# Tracing mutations across a nanobody interface

The target is a DUF4926 domain-containing protein from Cyanophyceae: MNETIKLLDVVALTEDLPEVNLYRGQVGTIVEILAGGKAFEVEFCDPSGRTYESLGLQPEQFIVLYFAPVSRAYSSFQVNEPR

The starting binder is a 126-residue nanobody: DVQLVESGGGLVQAGGSLRVSCAASGRTSSILAMGWFRQAPGKEREFVAAIIGFDDKTYYADSVKGRFTISRDSAKNTVYLQMNSLKPEDTAVYYCAAATYVRRRKLYLQEIYQYWGQGTQVTVSS

In silico complex, binder last:
């Protein structure tokens, strides 16, 4: 449903992939856009930043995580509010 | 909920050619890679070839490089294995397999494939 998946988006698996020892909820980063946006290379890193797995996945296999607050939609004049 | 059906197997003389096909049905949009494996009598199943669905990159076992070609049609529902210069040691049941994710450089591993066909027999006589 959400079509704005982009490089460096942080994502979480929505299903288990036990063959590669990955499970629902594991967090990764989009490092490559594949097939014109039909698939994505997702890199899984431990807390120290070391990559432990990298997979080509479809959008249906993950959700994009929003770590920072999302900016409000503006009317045509509200651009100066601090975050 | 993906079904794979192989066809096109048969008897062929050494040096001949044969093409086997694998038709996918069901939730085919979930498939990101397809591959071929084979099992000769009394031997373990071995990797033959694979193709990644989104960039058409192909991978081959050393024993078949230059003789076999894996391809898919534009609809991504059927994968082919063109087998040329066939040898008696190519005799095996050929299995189609499909994966819902791609682990680069590991497409030769059986365990990454979630769906398997029933196999088609290829027999190469001398």
């Amino acid at each position: 449903m959400n079509e704005t998946i982009k490089l460096l988006d942080v994502v979480a698996l929505t299903e288990d992939l036990p063959e590669v020892n990955l499970y629902r909820g594991q967090v990764g980063t989009i490092v490559e856009i594949l097939a014109g946006g039909k698939a994505f290379e997702v890199e899984f890193c431990d807390p120290s930043g070391r990559t432990y797995e990298s997979l080509g996945l479809q959008p249906e296999q993950f959700i994009v995580l929003y770590f920072a607050p999302v900016s409000r939609a503006y009317s045509s004049f509200q651009v100066n509010e601090p975050r | 909920d993906v079904q794979l059906v192989e066809s096109g197997g048969g008897l062929v003389q050494a040096g001949g050619s044969l093409r086997v096909s694998c038709a996918a049905s069901g939730r085919t949009s979930s498939i990101l890679a397809m591959g071929w494996f084979r099992q000769a009598p009394g031997k373990e199943r071995e990797f033959v070839a694979a193709i990644i669905g989104f960039d058409d990159k192909t991978y081959y076992a050393d024993s078949v490089k230059g003789r076999f070609t894996i391809s898919r049609d534009s609809a991504k529902n059927t994968v082919y294995l063109q087998m040329n210069s066939l040898k008696p040691e190519d005799t095996a049941v050929y299995y189609c397999a499909a994966a819902t994710y791609v682990r680069r450089r590991k497409l030769y591993l059986q365990e990454i494939y979630q769906y398997w066909g029933q196999g088609t027999q290829v027999t190469v006589s001398s």

The site spans strands and loops of the target. Target L17, V20 and L55 form one hydrophobic patch, with acidic E19 and E53 nearby, and target L34, A35 and A39 form another. The binder's CDR3 loop covers the first and CDR2 the second, while CDR1 meets target L57 and Q58.

All structures and changes in binding here are computed predictions, with nothing measured. Numbering is sequential along each chain and follows no antibody scheme. Each design mutates the incumbent, the best binder so far, and residues belong to the binder unless marked as the target's.

## Y101F

Y101 in CDR3 rests against target L17, V20 and L55 and hydrogen-bonds to target E19. The prediction for Y101F: a better binder, and the new incumbent.

F101 keeps the hydrophobic contacts and lies against target E19, which now hydrogen-bonds to Q114. The ring probably suits the patch better without its hydroxyl, especially with another residue serving the glutamate.

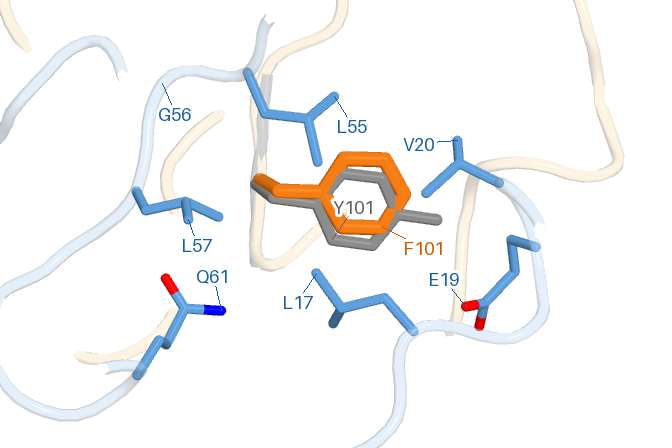
Y101F beside target L17, E19, V20 and L55, with the old side chain gray, the new one orange and the target's residues blue. Throughout, dashed lines are the polar contacts of just the one model drawn; only those that persist from model to model count as bonds in the text.

## F54L + V102Q

F54 in CDR2 covers target L34, A35 and A39, while V102 in CDR3 makes a backbone-to-backbone hydrogen bond with target G56. This variant is expected to lose affinity, so the incumbent stays.

No reliable bound arrangement emerges. Leucine may cover the patch less well than a ring, but either mutation could be responsible.

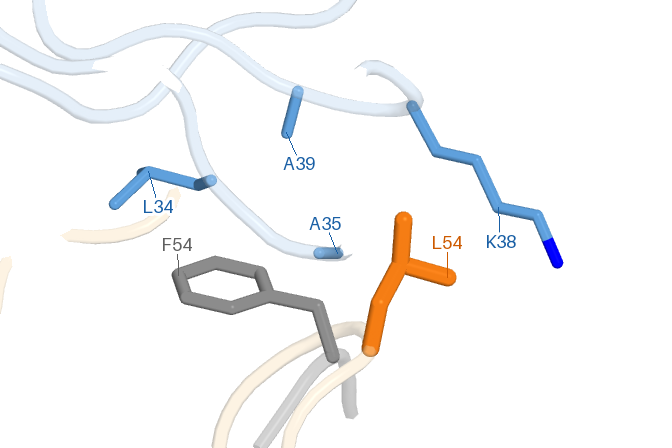
F54L beside target L34, A35, K38 and A39.

## R103S + E111N

In CDR3, R103 lies against target V20 and L55 and forms a salt bridge with target E53, while E111 grazes target E19. Set against the incumbent, this variant is a far stronger predicted binder, and it takes over.

S103 only brushes target E53, S54 and L55, and N111 stays peripheral. K106 now pairs with target E53, while R104 loses its salt bridge to target E32. Removing a bulky arginine may let the loop settle, and removing a negative charge near target E19 may ease repulsion. The two contributions cannot be separated.

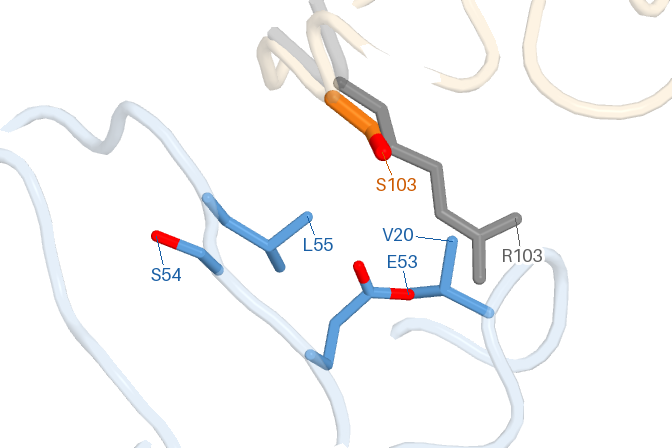
R103S beside target V20, E53, S54 and L55.

## V102Q + N111E

V102 bonds to the backbone of target G56, and N111 skims target E19. With these mutations, the target is predicted to find the binder a far looser partner, and neither is kept.

Q102 retains the bond and presses against target G56, and R104 regains target E32, so added contacts need not mean improvement. Plausible costs are the restored charge near target E19 and the loss of valine's preference for an extended backbone.

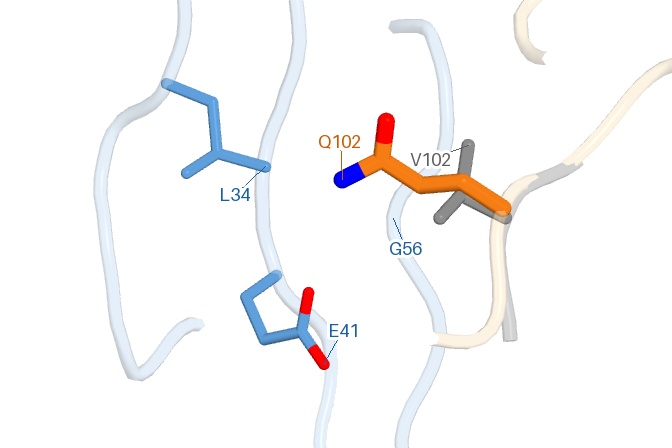
V102Q beside target L34, E41 and G56.

## L32I + F101W

L32 in CDR1 leans on target L57 and Q58, and F101 covers target L17, E19, V20 and L55. The computed result: a far worse binder, which is set aside.

W101 additionally reaches target L57, but I32 makes only glancing contact. Hydrogen bonds from S29 to target Q58 and from Q114 to target E19 disappear, although T100 gains one to target Q58. The larger ring may shift how the loops sit.

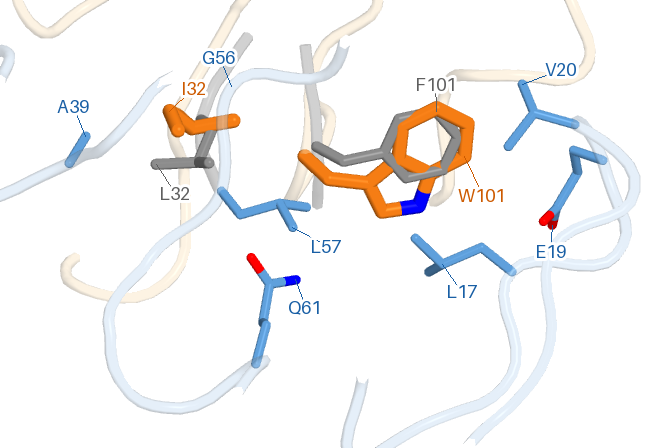
F101W and L32I among target L17, E19, V20, A39 and L57.

## F54M + S103T + N111R

F54 sits on target L34, A35 and A39. S103 lightly meets target E53, S54 and L55, as N111 does target E19. This variant is predicted to lose a great deal of affinity, and the incumbent holds.

M54 keeps the same partners, T103 settles against target L55, and R111 remains marginal. These contacts do not explain the loss.

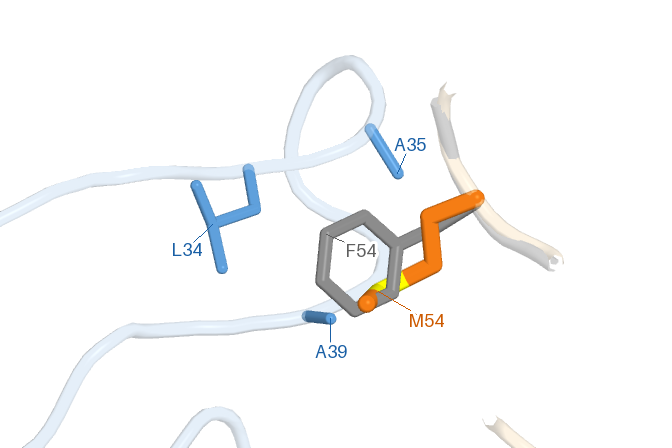
F54M beside target L34, A35 and A39.

## F101V + S103T

F101 lies across target L17, E19, V20 and L55, while S103 skims target E53, S54 and L55. Compared with the incumbent, this variant is modelled as a much weaker binder and is dropped.

Its placement on the target is uncertain. Valine is probably too short to replace the ring, though threonine may share the blame.

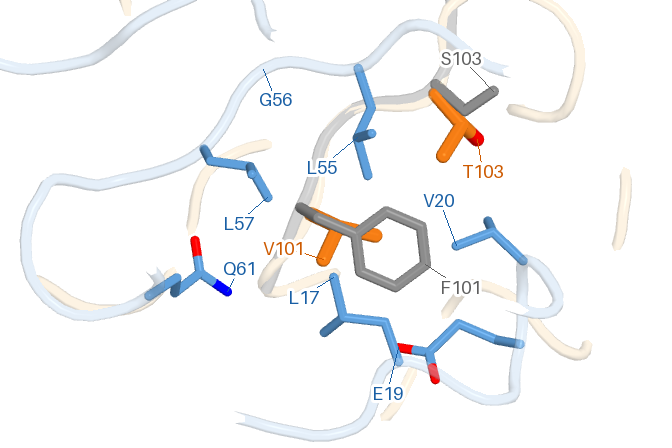
F101V and S103T near target L17, E19, V20 and L55.

## L32T + V102Q + S103V

L32 contacts target L57 and Q58, V102 bonds to target G56, and S103 brushes target E53, S54 and L55. With all three replaced, the target is expected to find a far looser partner, so the incumbent remains.

There is no dependable complex to inspect. Polar replacements at 32 and 102 or branching at 103 could each unsettle the fit.

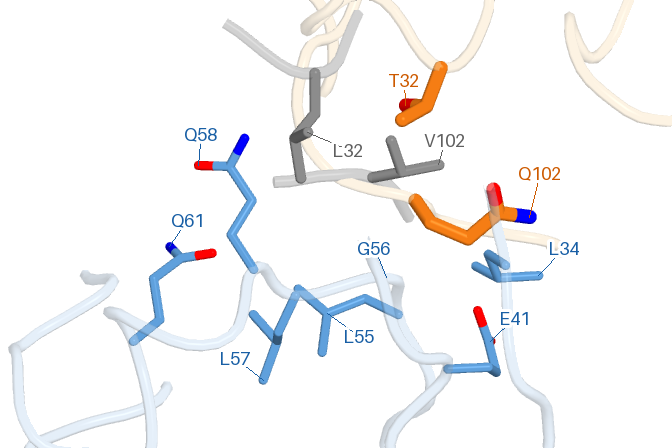
V102Q and L32T near target L55, G56, L57 and Q58.

## L32Y + T100L + S103T

L32 rests on target L57 and Q58, T100 in CDR3 has a backbone hydrogen bond to target Q61, and S103 grazes target E53, S54 and L55. The prediction: a far worse binder, not carried forward.

The binding geometry is unresolved. All three side chains grow, so crowding is a possible cause.

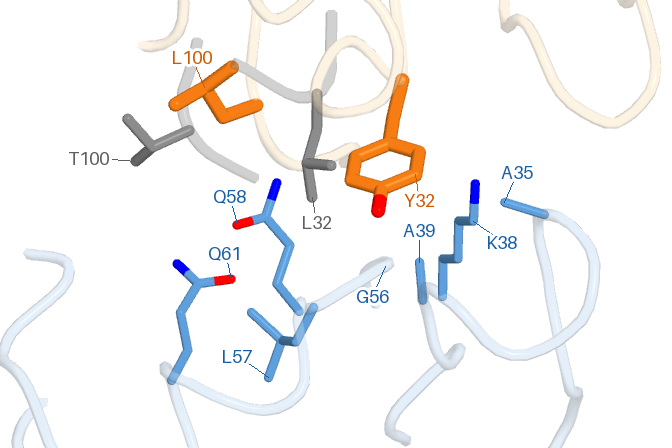
L32Y and T100L near target A39, L57, Q58 and Q61.

## F101W + V102S + N111G

F101 covers target L17, E19, V20 and L55, V102 pairs with target G56, and N111 skims target E19. This variant is computed to lose affinity, leaving the incumbent in place.

S102 preserves the backbone bond and R104 regains target E32, but W101 holds only target V20 and L55, and Q114 loses its bond to target E19. Both tryptophan designs lose that bond, suggesting that the larger ring disturbs this corner.

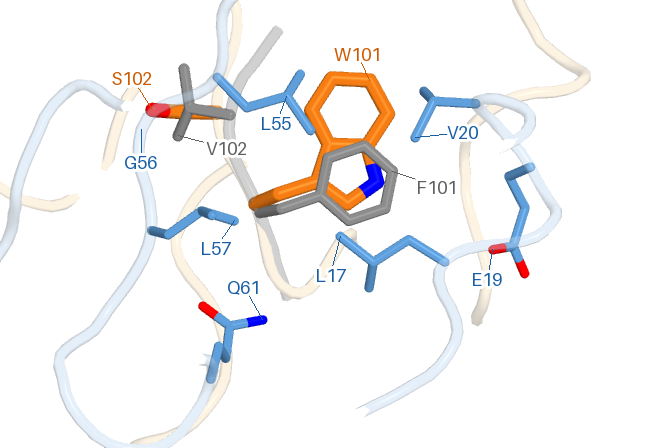
F101W and V102S near target L17, E19, V20, L55 and G56.

## I31T + F54H + V102M

I31 in CDR1 just reaches target Q58, F54 covers target L34, A35 and A39, and V102 bonds to target G56. Against the incumbent, this variant is a far weaker predicted binder and is discarded.

T31 stays marginal and H54 loses target A39. M102 keeps its bond and adds contact with target G56, and R104 gains a salt bridge to target E41. Histidine may be too polar for its patch, but its effect is not isolated.

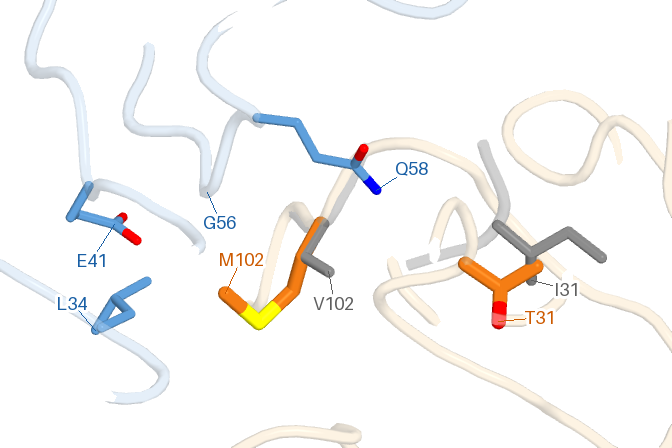
V102M and I31T near target L34, E41, G56 and Q58.

## F54Y

F54 lies against target L34, A35 and A39. If F54Y is introduced, the target is predicted to find the binder a tighter partner. This becomes the incumbent.

Y54 rests on target L34 and A39 with no new hydrogen bond, so the contacts leave the gain unexplained. Tyrosine may preserve the aromatic face while offering its hydroxyl to water.

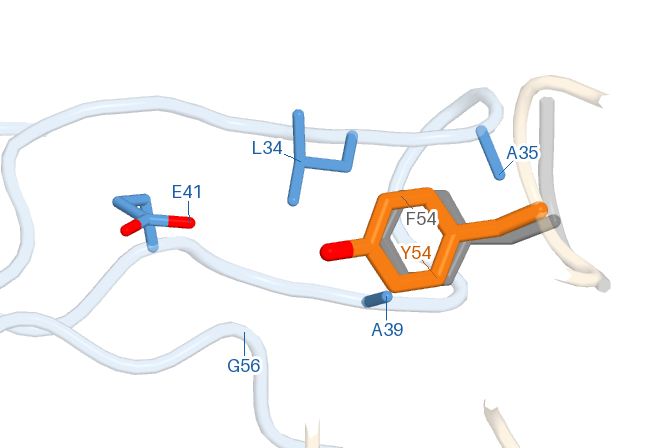
F54Y beside target L34, A35, A39 and E41.

## F101G

F101 spans target L17, E19, V20 and L55. The modelled outcome of F101G: a far worse binder, so phenylalanine stays.

The binder cannot be placed with confidence. Glycine removes the whole side chain and adds flexibility, and this single mutation suggests that the ring anchors CDR3.

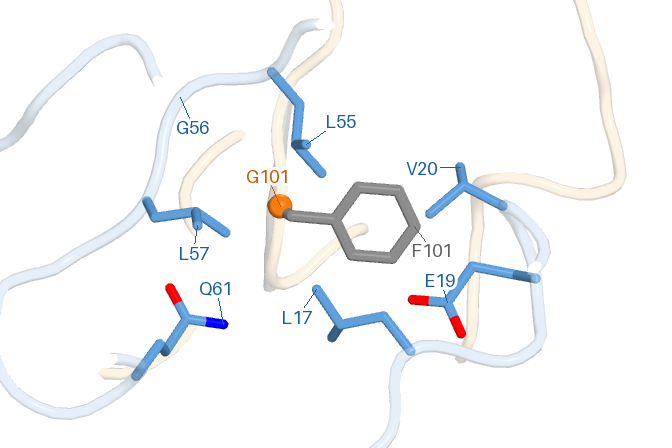
F101G beside target L17, E19, V20 and L55.

## S29A + A33L + S103A

In CDR1, S29 makes a backbone hydrogen bond to target Q58, and A33 has no lasting target contact. S103 brushes target E53, S54 and L55. This variant is expected to gain affinity, and all three mutations are carried forward.

A29 keeps the bond, L33 still has no regular target partner, and A103 skims target S54 and L55. The contacts offer no clear reason. L33 might support the loops from within the binder, or alanine might sit more comfortably beside target L55.

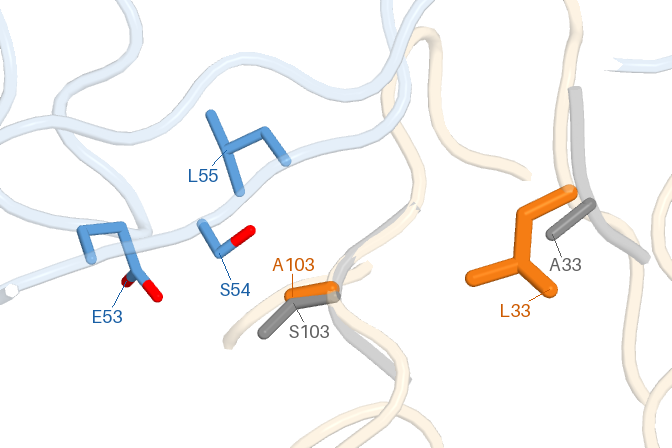
S103A and A33L, with target E53, S54 and L55.

## F101D

F101 contacts target L17, E19, V20 and L55. Set against the incumbent, F101D is a far weaker binder in the prediction and is rejected.

D101 still meets target L17 and L55 but brings a negative charge close to target E19. Repulsion and the cost of burying a carboxylate probably compound the loss of the ring.

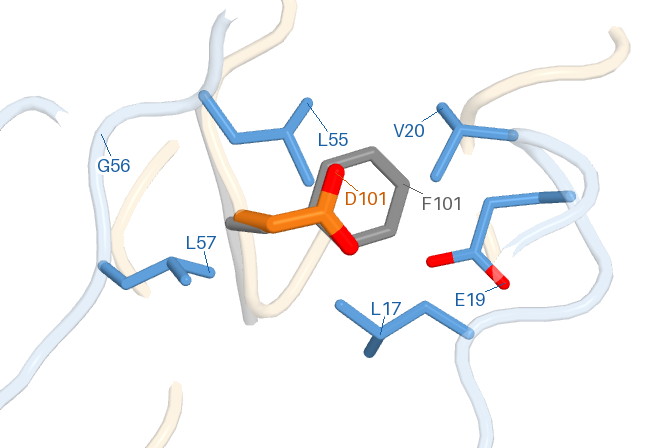
F101D beside target L17, E19, V20 and L55.

## A29Y

A29 hydrogen-bonds to target Q58 through its backbone. With A29Y, the target is predicted to find an essentially unchanged partner, and the incumbent stays.

Y29 makes the same bond. Its side chain likely points away from the target, where extra bulk matters little.

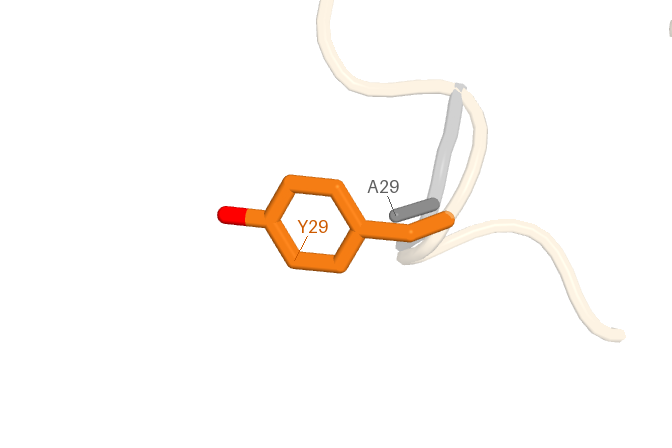
A29Y, with no target residue near enough to be drawn.

## A29S

This mutation restores the starting serine at A29, whose backbone bonds to target Q58. The prediction: no appreciable change in binding, so alanine remains.

The bond again persists. This suggests that the earlier gain from S29A + A33L + S103A owes little to position 29.

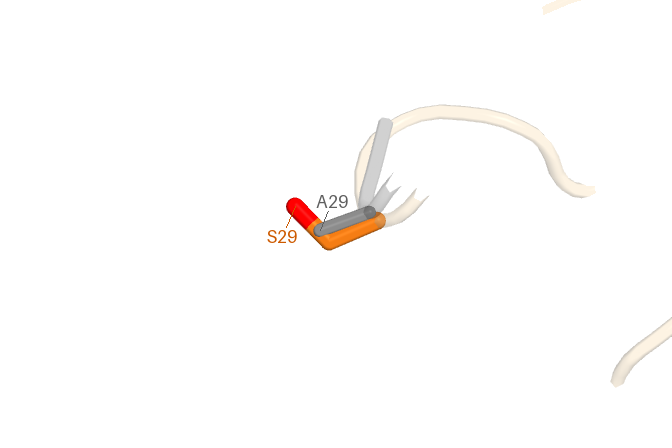
A29S, with no target residue close enough to appear.

## L32I + A103S

L32 leans on target L57 and Q58, and A103 grazes target S54 and L55. This variant is expected to keep about the affinity of the incumbent, which is retained.

I32 rests only on target Q58, and S103 regains a light touch on target E53. Unless their effects cancel, both mutations are tolerated. That hints at F101W as the liability in L32I + F101W, and at A33L as a contributor to the earlier gain, although the backgrounds differ.

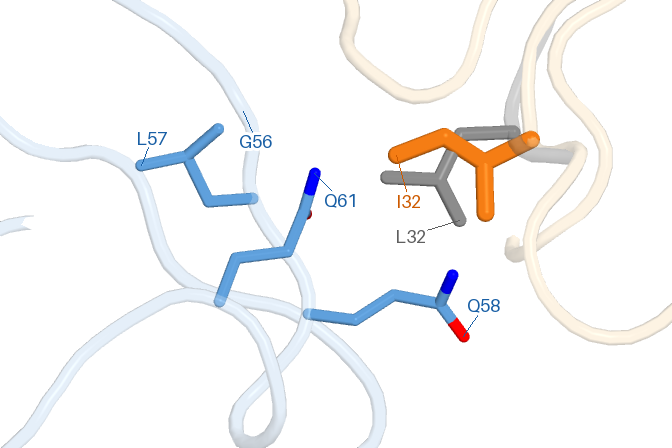
L32I beside target G56, L57, Q58 and Q61.

## The resulting nanobody

The best design overall is the incumbent established by S29A + A33L + S103A: DVQLVESGGGLVQAGGSLRVSCAASGRTASILLMGWFRQAPGKEREFVAAIIGYDDKTYYADSVKGRFTISRDSAKNTVYLQMNSLKPEDTAVYYCAAATFVARRKLYLQNIYQYWGQGTQVTVSS

Relative to the start, it carries S29A + A33L + F54Y + Y101F + R103A + E111N. It is predicted to bind far better, and its interface is modelled with confidence.

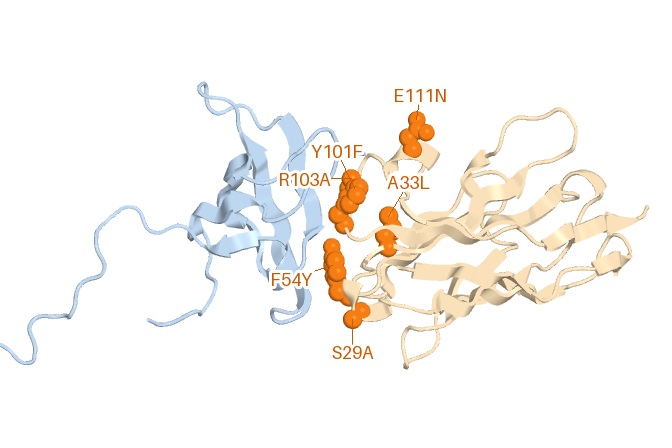
The whole final complex, with the target pale blue, the binder pale orange and side chains that differ from the start as orange spheres.

## What this target wants

The predictions favor an aromatic ring on each hydrophobic patch: phenylalanine at 101 against target L17, V20 and L55, and tyrosine at 54 against target L34, A35 and A39. Single mutations support both choices.

Around these rings, backbone hydrogen bonds join positions 29 and 30 to target Q58, T100 to target Q61, and V102 to target G56. Position 29 accepts alanine, serine or tyrosine. K106 pairs with target E53, and Q114 with target E19. On the less direct evidence of combined mutations, the predictions favor leucine or possibly isoleucine at 32, leucine at 33, valine at 102, a small alanine or serine at 103, and neutral asparagine at 111.

The clearest things to avoid are glycine and aspartate at 101. Designs with valine or tryptophan there, leucine, methionine or histidine at 54, replacements for V102, or threonine or valine at 103 are also predicted to bind worse, though always alongside other mutations.